Tuning a nanobody against a Lactobacillus DUF4160 protein

The target is a DUF4160 domain-containing protein from Lactobacillus, possibly just one domain of it: MPNYFRFKNFVLYFYAGDGIEPIHVHITEGRPSKASVKLWLLEDGTCKLAYNRTDISDKELKKLEKFIELNIYRTKL

The starting binder is a nanobody of 122 residues: QVQLQESGGGLVQAGGSLRLSCAASGTGYRILNMGWYRQAPGKEREFVATIDLFGGTNYADSVKGRFTISRDNAKNTVYLQMNSLKPEDTAVYYCAVFALRLGPGRGFNYYWGQGTQVTVSS

The predicted pose of the binder on its target:
């Protein structure tokens, strides 16, 4: 069962917390890649940047964060 | 917990069609990705098809062109239209979902149905 979503040229992988790390998402551009963006998924329904090891701009990253918050992770309303 | 109920299995002749349904129920969850897996006697459970929240699909090579996955988000229900059935499609078919638990302890989990038998006779 996939834990990922495709959006434009990005792939977003969602990971459950494991007691060591909080729940989080990795974003890759195109195919699966060793370089990614990592975002923490917070209890209030928002994203927090952990790191960006890609060429994705901060502006594009904010759009991706909003997409995740509004369409996948945010519960209401 | 998310509860999954498969239906639509049965006995069909080769070349025939069946439509499987799986309704996901439970409060406090957002159903994200949904899919179908199958297990034939003496074999490992194998991937059949998946559909994401936005309608993106993926299929096992053995079913491409014959099977179609779809979903109704208002009903949290996933369907598998199986056409041109072959004896090799005989298996227990399992519904599975990837879901977000809402509220306290927010997180992602996988849930599985109990399965529905599909038997294709020659």
């Amino acid at each position: 069962m996939p834990n990922y979503f495709r959006f434009k040229n990005f792939v977003l992988y969602f990971y459950a917390g494991d007691g060591i790390e909080p729940i989080h998402v990795h974003i890759t551009e195109g195919r699966p890649s060793k370089a990614s963006v990592k975002l923490w998924l917070l209890e209030d329904g928002t994203c927090k940047l952990a790191y960006n090891r890609t060429d994705i701009s901060d502006k594009e990253l904010k759009k991706l964060e909003k997409f995740i918050e509004l369409n996948i992770y945010r519960t209401k309303l | 917990q998310v509860q999954l109920q498969e239906s639509g299995g049965g006995l069909v002749q080769a070349g025939g069609s069946l439509r499987l349904s799986c309704a996901a129920s439970g409060t406090g969850y957002r159903i994200l990705n949904m899919g179908w897996y199958r297990q034939a006697p003496g074999k490992e459970r194998e991937f059949v098809a998946t559909i994401d929240l936005f309608g993106g699909t993926n299929y096992a090579d053995s079913v491409k062109g014959r099977f179609t996955i779809s979903r109704d988000n208002a009903k949290n229900t996933v369907y598998l239209q199986m056409n041109s059935l072959k004896p090799e499609d005989t298996a227990v078919y399992y519904c599975a979902v990837f879901a977000l638990r809402l509220g306290p302890g927010r997180g992602f989990n996988y849930y599985w149905g109990q399965g529905t038998q599909v038997t294709v006779s020659s």

The site spans the target's N-terminus (M1, P2, N3), strand residues including Y4, F5, F14 and L41, helix residues F67, N71 and I72, and loops carrying A16, G17, I23, E43 and the tail from Y73 to L77. Numbering is sequential along each chain, with no antibody scheme. All structures and outcomes here are predictions, and none has been checked by experiment.

Each round makes substitutions in the parent sequence, meaning the best design so far, which is initially the starting binder.

What does P104R do in the binder's CDR3?

Result: The modelled interface is essentially unchanged, so the parent sequence stays. The proline has no consistent contact, and the arginine only grazes target E43. Opposite charges can attract, but no salt bridge appears.

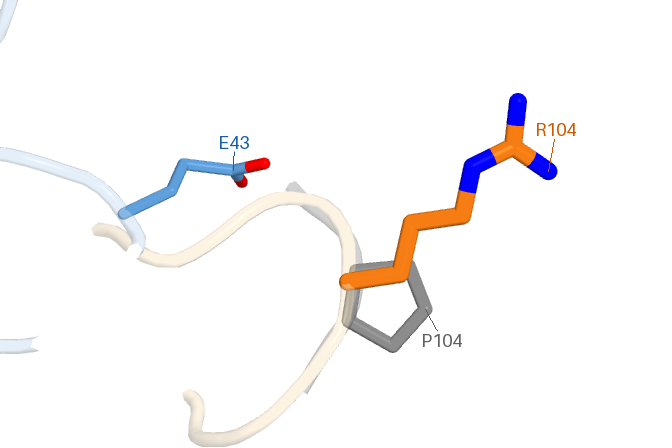
P104R is shown near target E43, with the old side chain gray, the new one orange and target residues blue. Only one of the repeated predictions is pictured each time, with dashes for its possible hydrogen bonds; the discussion ignores those that don't recur across predictions.

How does the binder respond to L32E in CDR1 with T50H in CDR2?

Result: The modelled interface deteriorates sharply, leaving no reliable binding pose. In the parent sequence, L32 rests on target F5 and I72, and T50 on target P2. A charge on that oily patch could be costly, as could a larger ring beside the proline, but the two effects cannot be separated.

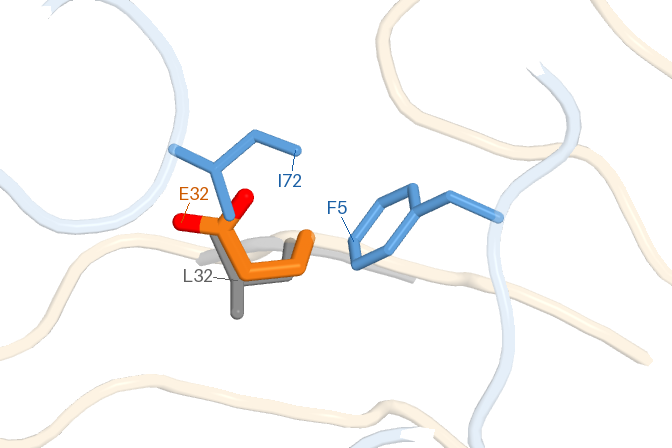
L32E is shown with target F5 and I72.

What happens with F54A in CDR2?

Result: The modelled interface deteriorates. The binder's phenylalanine lies against target F5, F67, N71 and I72, whereas alanine merely brushes target R6. Binder R30 picks up contacts with target I72, but these apparently cannot replace a ring that bridges strand and helix.

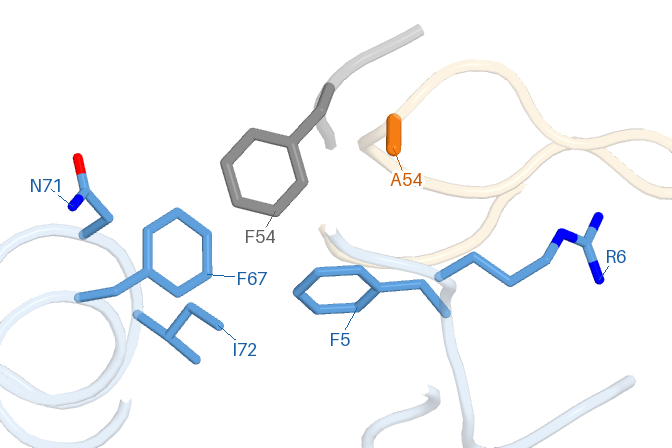
F54A is shown with target F5, R6, F67, N71 and I72.

Where does D52Y in CDR2, paired with R106N in CDR3, lead?

Result: No dependable pose emerges, and the modelled interface deteriorates badly. Binder D52 normally sits against target F5, while R106 hydrogen-bonds to the backbone of target Y73 and lies along Y73 and T75. Tyrosine may crowd the first spot, or asparagine may serve the second poorly.

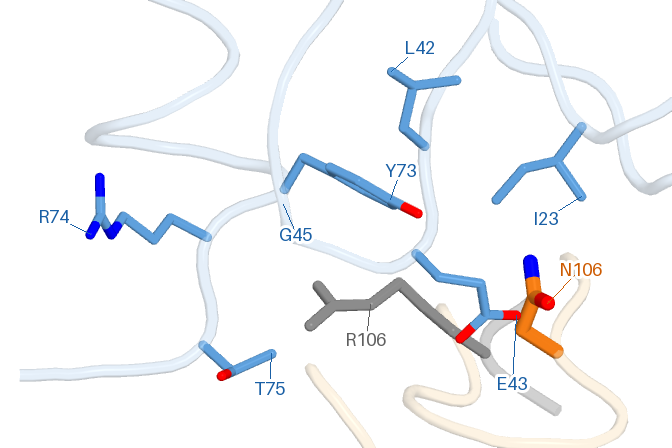
R106N is laid onto the parent sequence's pose, near target E43, Y73 and T75.

How do N33I in CDR1 and R106W fare together?

Result: The modelled interface deteriorates by a wide margin. Binder N33 hydrogen-bonds to the backbone of target P2 and Y4. Isoleucine touches target M1, N3 and F5, but its side chain cannot make those bonds. Tryptophan spreads over target I23, L41, L42, E43 and Y73, giving up the arginine's bond to Y73. Broader packing seems a poor trade for these polar anchors.

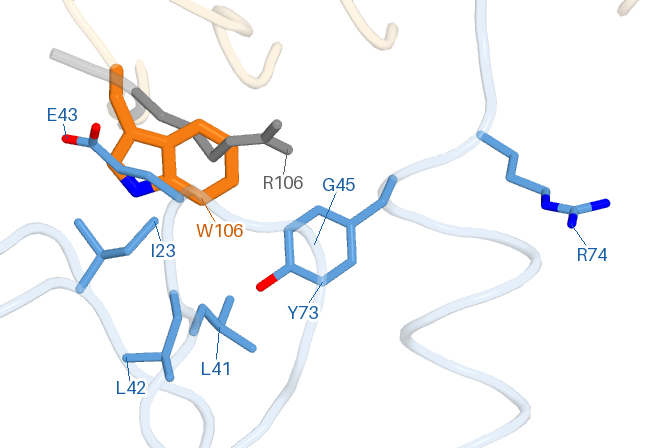
R106W is shown with target I23, L41, L42, E43 and Y73.

What comes of A96R, R106F and G107L, all in CDR3?

Result: There is a steep deterioration in the modelled interface, and the pose becomes uncertain. Binder A96 and G107 only skim target M1 and I23 respectively, so their surroundings may not suit such large replacements. Phenylalanine also lacks the arginine's hydrogen-bond donors.

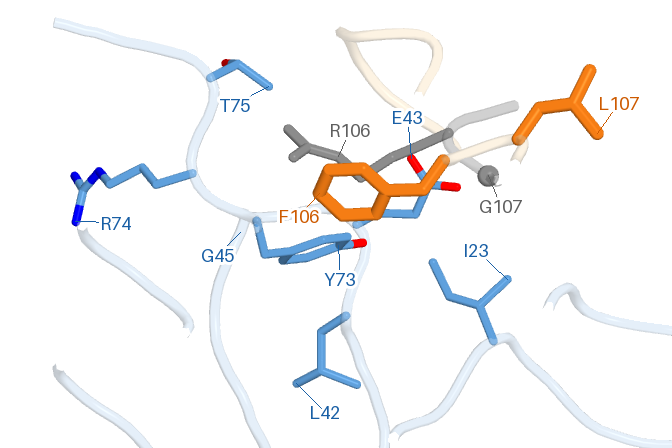
R106F and G107L are laid onto the parent sequence's pose, near target I23, E43 and Y73.

What is the effect of L32I with L100Y in CDR3?

Result: The modelled interface holds level, and the parent sequence stays. Isoleucine keeps the leucine's contacts with target F5 and I72. Tyrosine extends position 100 from target Y73 to I23 and I72 as well, but binder F54 loses touch with target N71 and I72. Gains and losses may cancel.

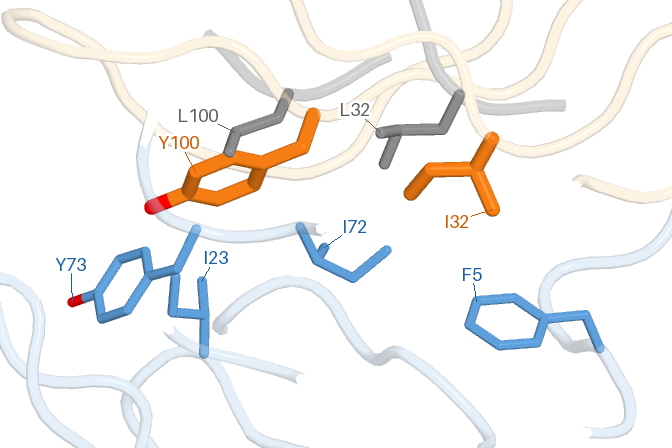
L100Y and L32I are shown with target F5, I23, I72 and Y73.

How does the binder take G103S and Y110S in CDR3?

Result: The modelled interface improves, making this the new parent sequence. Serine at 103 loses the glycine's faint touch on target E43, and serine at 110 meets target M1 just as tyrosine does. Elsewhere, binder R30 gains a hydrogen bond to the backbone of target I72, and F98 leaves target M1. These shifts do not clearly explain the gain.

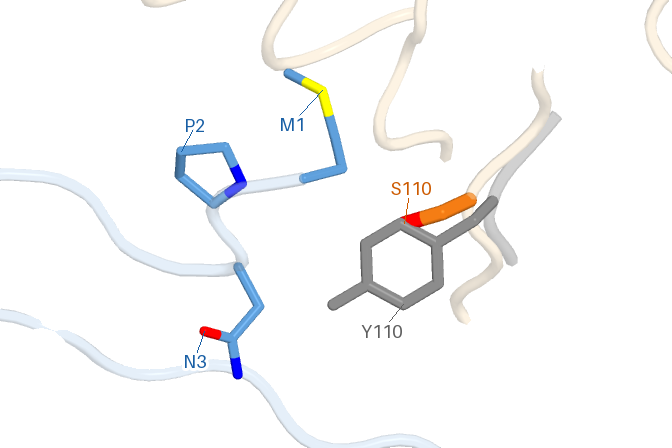
Y110S is shown with target M1, P2 and N3.

What follows from P104R combined with R106P?

Result: The modelled interface neither improves nor deteriorates appreciably, so neither substitution is kept. Position 104 has no lasting contact as either residue. Binder R106 by now hydrogen-bonds to target E43 and Y73, and proline gives up those bonds while resting on E43, Y73 and T75.

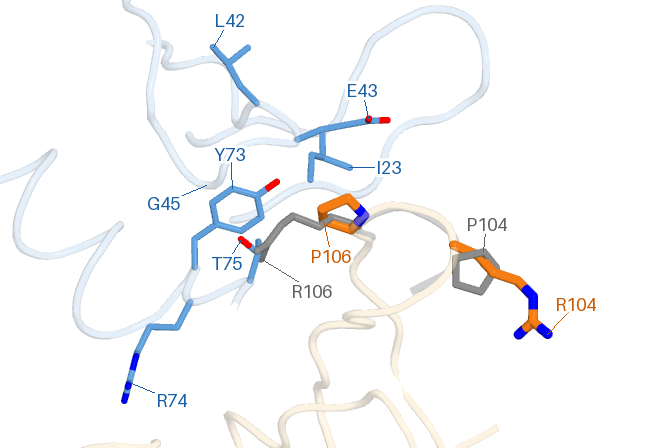
R106P and P104R are shown with target E43, Y73 and T75.

And what of R106P alone?

Result: The modelled interface improves, and P106 joins the parent sequence. Proline again sits on target E43, Y73 and T75, even as binder R30 loses its bonds to the backbone of target N71 and I72. The rigid ring may hold CDR3 in a suitable shape, and the arginine's bonds prove dispensable. P104R appears to erase this benefit in the previous round, though the contacts do not show why.

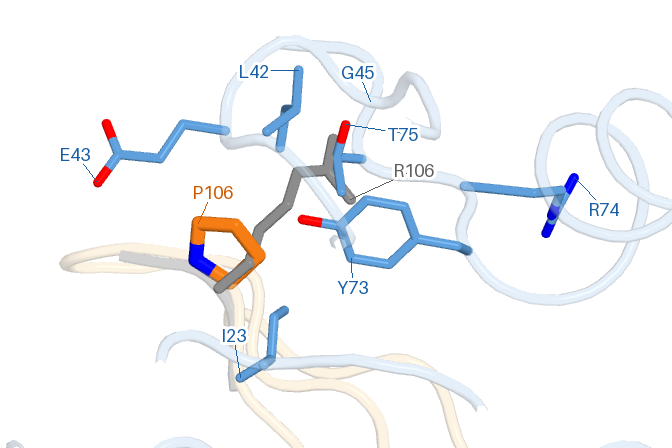
R106P is shown with target E43, Y73 and T75.

What does the reversion S103G bring?

Result: The modelled interface stays much the same, and the parent sequence keeps S103. Unlike serine, glycine forms a backbone-to-backbone hydrogen bond with target T75, and the backbone of binder G105 bonds to target E43. Possibly offsetting this, binder P106 slips off target E43 and F108 off target Y73.

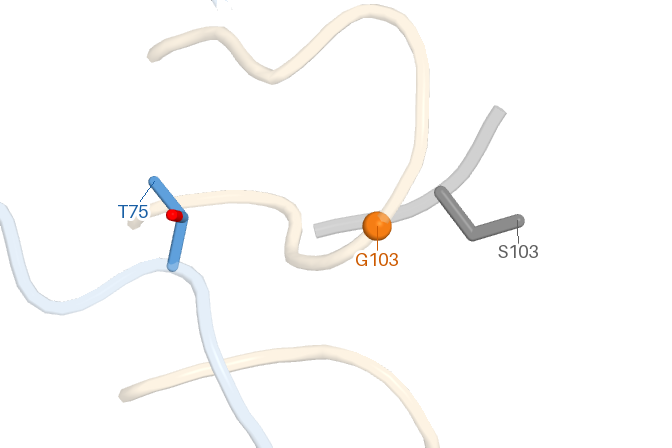
S103G is shown with target T75.

What if S103G comes with G107S and N109Y in the same loop?

Result: The modelled interface improves, and all three enter the parent sequence. The bonds to target T75 and E43 appear again, and binder L102 now reaches target L77. S107 lightly touches target A16 and G17 in addition to I23, while position 109 has no steady contact before or after. Since S103G alone is neutral, the gain seems to need one or both of its partners, perhaps through loop shape.

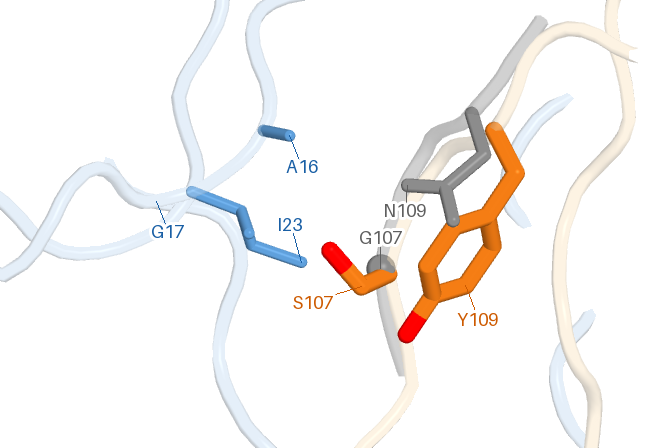
G107S and N109Y are shown with target A16, G17 and I23.

How do L102Y and G103T play out in CDR3?

Result: The modelled interface deteriorates. Tyrosine keeps target T75 and bonds to the backbone of target R74, but drops the leucine's contact with target L77. Threonine loses the glycine's bond to T75, and the bond from binder G105 to target E43 goes too. A branched residue at 103 may disfavor the turn that allows both.

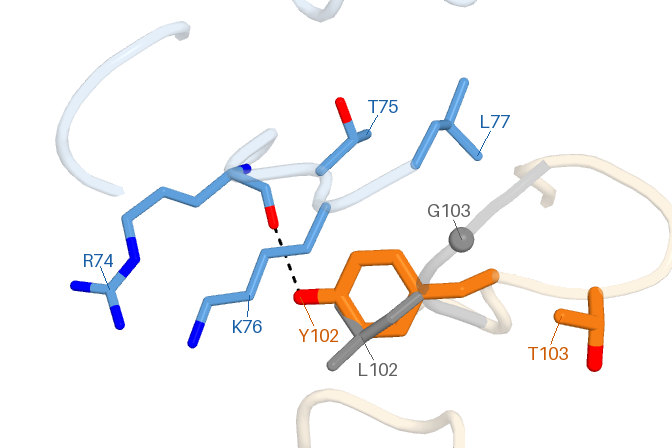
L102Y and G103T are shown with target R74, T75, K76 and L77.

What about L102A, G103Q and F108A, all in CDR3?

Result: Here the modelled interface deteriorates severely. Binder A102 touches target Y73 and T75 but not L77, and Q103 loses the backbone bond to T75. Binder F108 covers target F14, A16 and L41, whereas alanine meets only A16 and I23. Lost hydrophobic cover is a likely contributor, and binder Y37 also loses its bond to target M1.

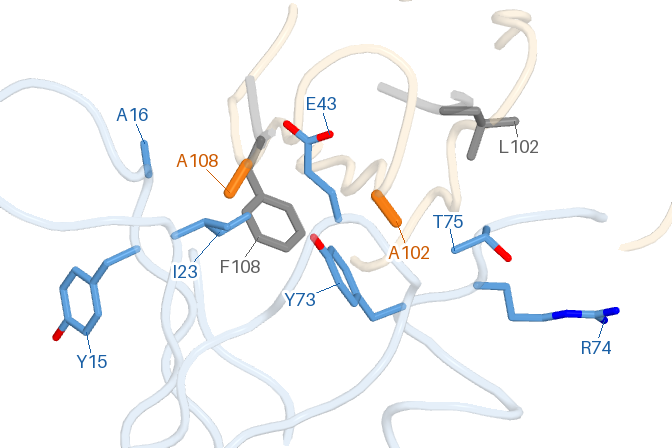
F108A and L102A are shown with target A16, I23, Y73 and T75.

Where do R30I and N33D in CDR1, with F98E in CDR3, take the design?

Result: The pose is no longer trustworthy, and the modelled interface deteriorates greatly. Isoleucine removes binder R30's like-charge encounter with target R74, but cannot make its bond to the backbone of target N71. Aspartate lacks the amide donor of binder N33, and glutamate puts a charge where F98 meets target N3 and F14. Any of these could be responsible.

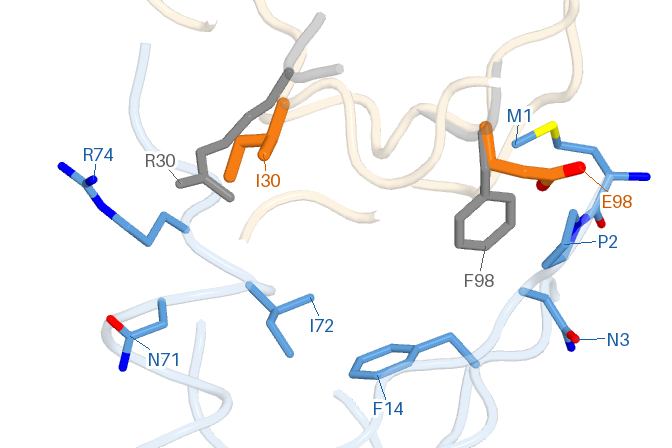
R30I and F98E are laid onto the parent sequence's pose, near target N3, F14, N71 and R74.

What do F98W and L102F do together?

Result: The modelled interface deteriorates markedly. Tryptophan adds target M1 and F5 to the contacts with N3 and F14, and phenylalanine adds target R74 to T75 and L77. However, binder G103 loses its bond to T75, and P106 leaves target Y73 and T75. The larger rings may push CDR3 out of position.

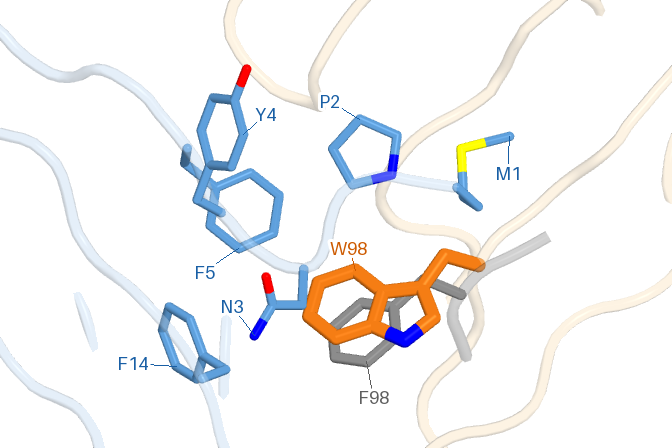
F98W is shown with target M1, N3, F5 and F14.

How does the binder fare with D52Y, F98Y and L100M?

Result: A large deterioration of the modelled interface leaves no credible pose. In the parent sequence, D52 grazes target F5, F98 meets target N3 and F14, and L100 rests on target Y73. Both rounds containing D52Y lose the pose, which casts suspicion on bulk there, though it is never tested alone.

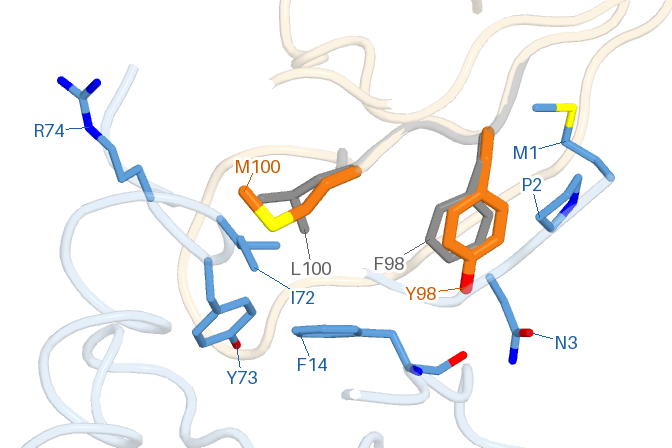
F98Y and L100M are laid onto the parent sequence's pose, near target N3, F14 and Y73.

The best design overall carries R106P, G107S, N109Y and Y110S, with position 103 back at glycine. Its modelled interface is confidently predicted and much improved over the start: QVQLQESGGGLVQAGGSLRLSCAASGTGYRILNMGWYRQAPGKEREFVATIDLFGGTNYADSVKGRFTISRDNAKNTVYLQMNSLKPEDTAVYYCAVFALRLGPGPSFYSYWGQGTQVTVSS

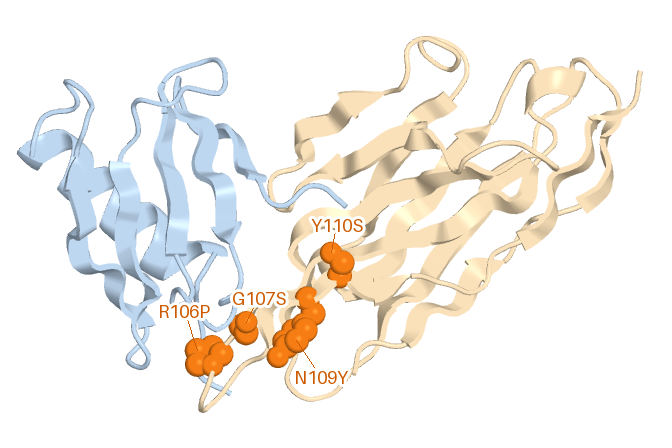
The final complex shows the target in pale blue, the binder in pale orange and side chains that differ from the start as orange spheres.

The predictions favor a binder that covers this target's hydrophobic patches with closely fitting side chains. Binder F54 bridges target F5, F67, N71 and I72, and has the clearest individual support. Beside it, position 32 suits leucine or isoleucine. Phenylalanines at 98 and 108 cover target F14, while leucines at 100 and 102 meet target Y73, T75 and L77.

The favored polar contacts mostly address the target's backbone: binder N33 to P2 and Y4, Y37 to M1, and R30 to N71. In CDR3, the models prefer proline at 106, with glycine at 103 bonding to target T75 in the company of S107 and Y109.

The predictions argue against shrinking F54. Less certainly, because these substitutions come in groups, they discourage acids at 32 or 98, replacing N33, shrinking F108, and larger rings at 52, 98, 102 or 106. Extra contacts offer little when the existing ones are displaced.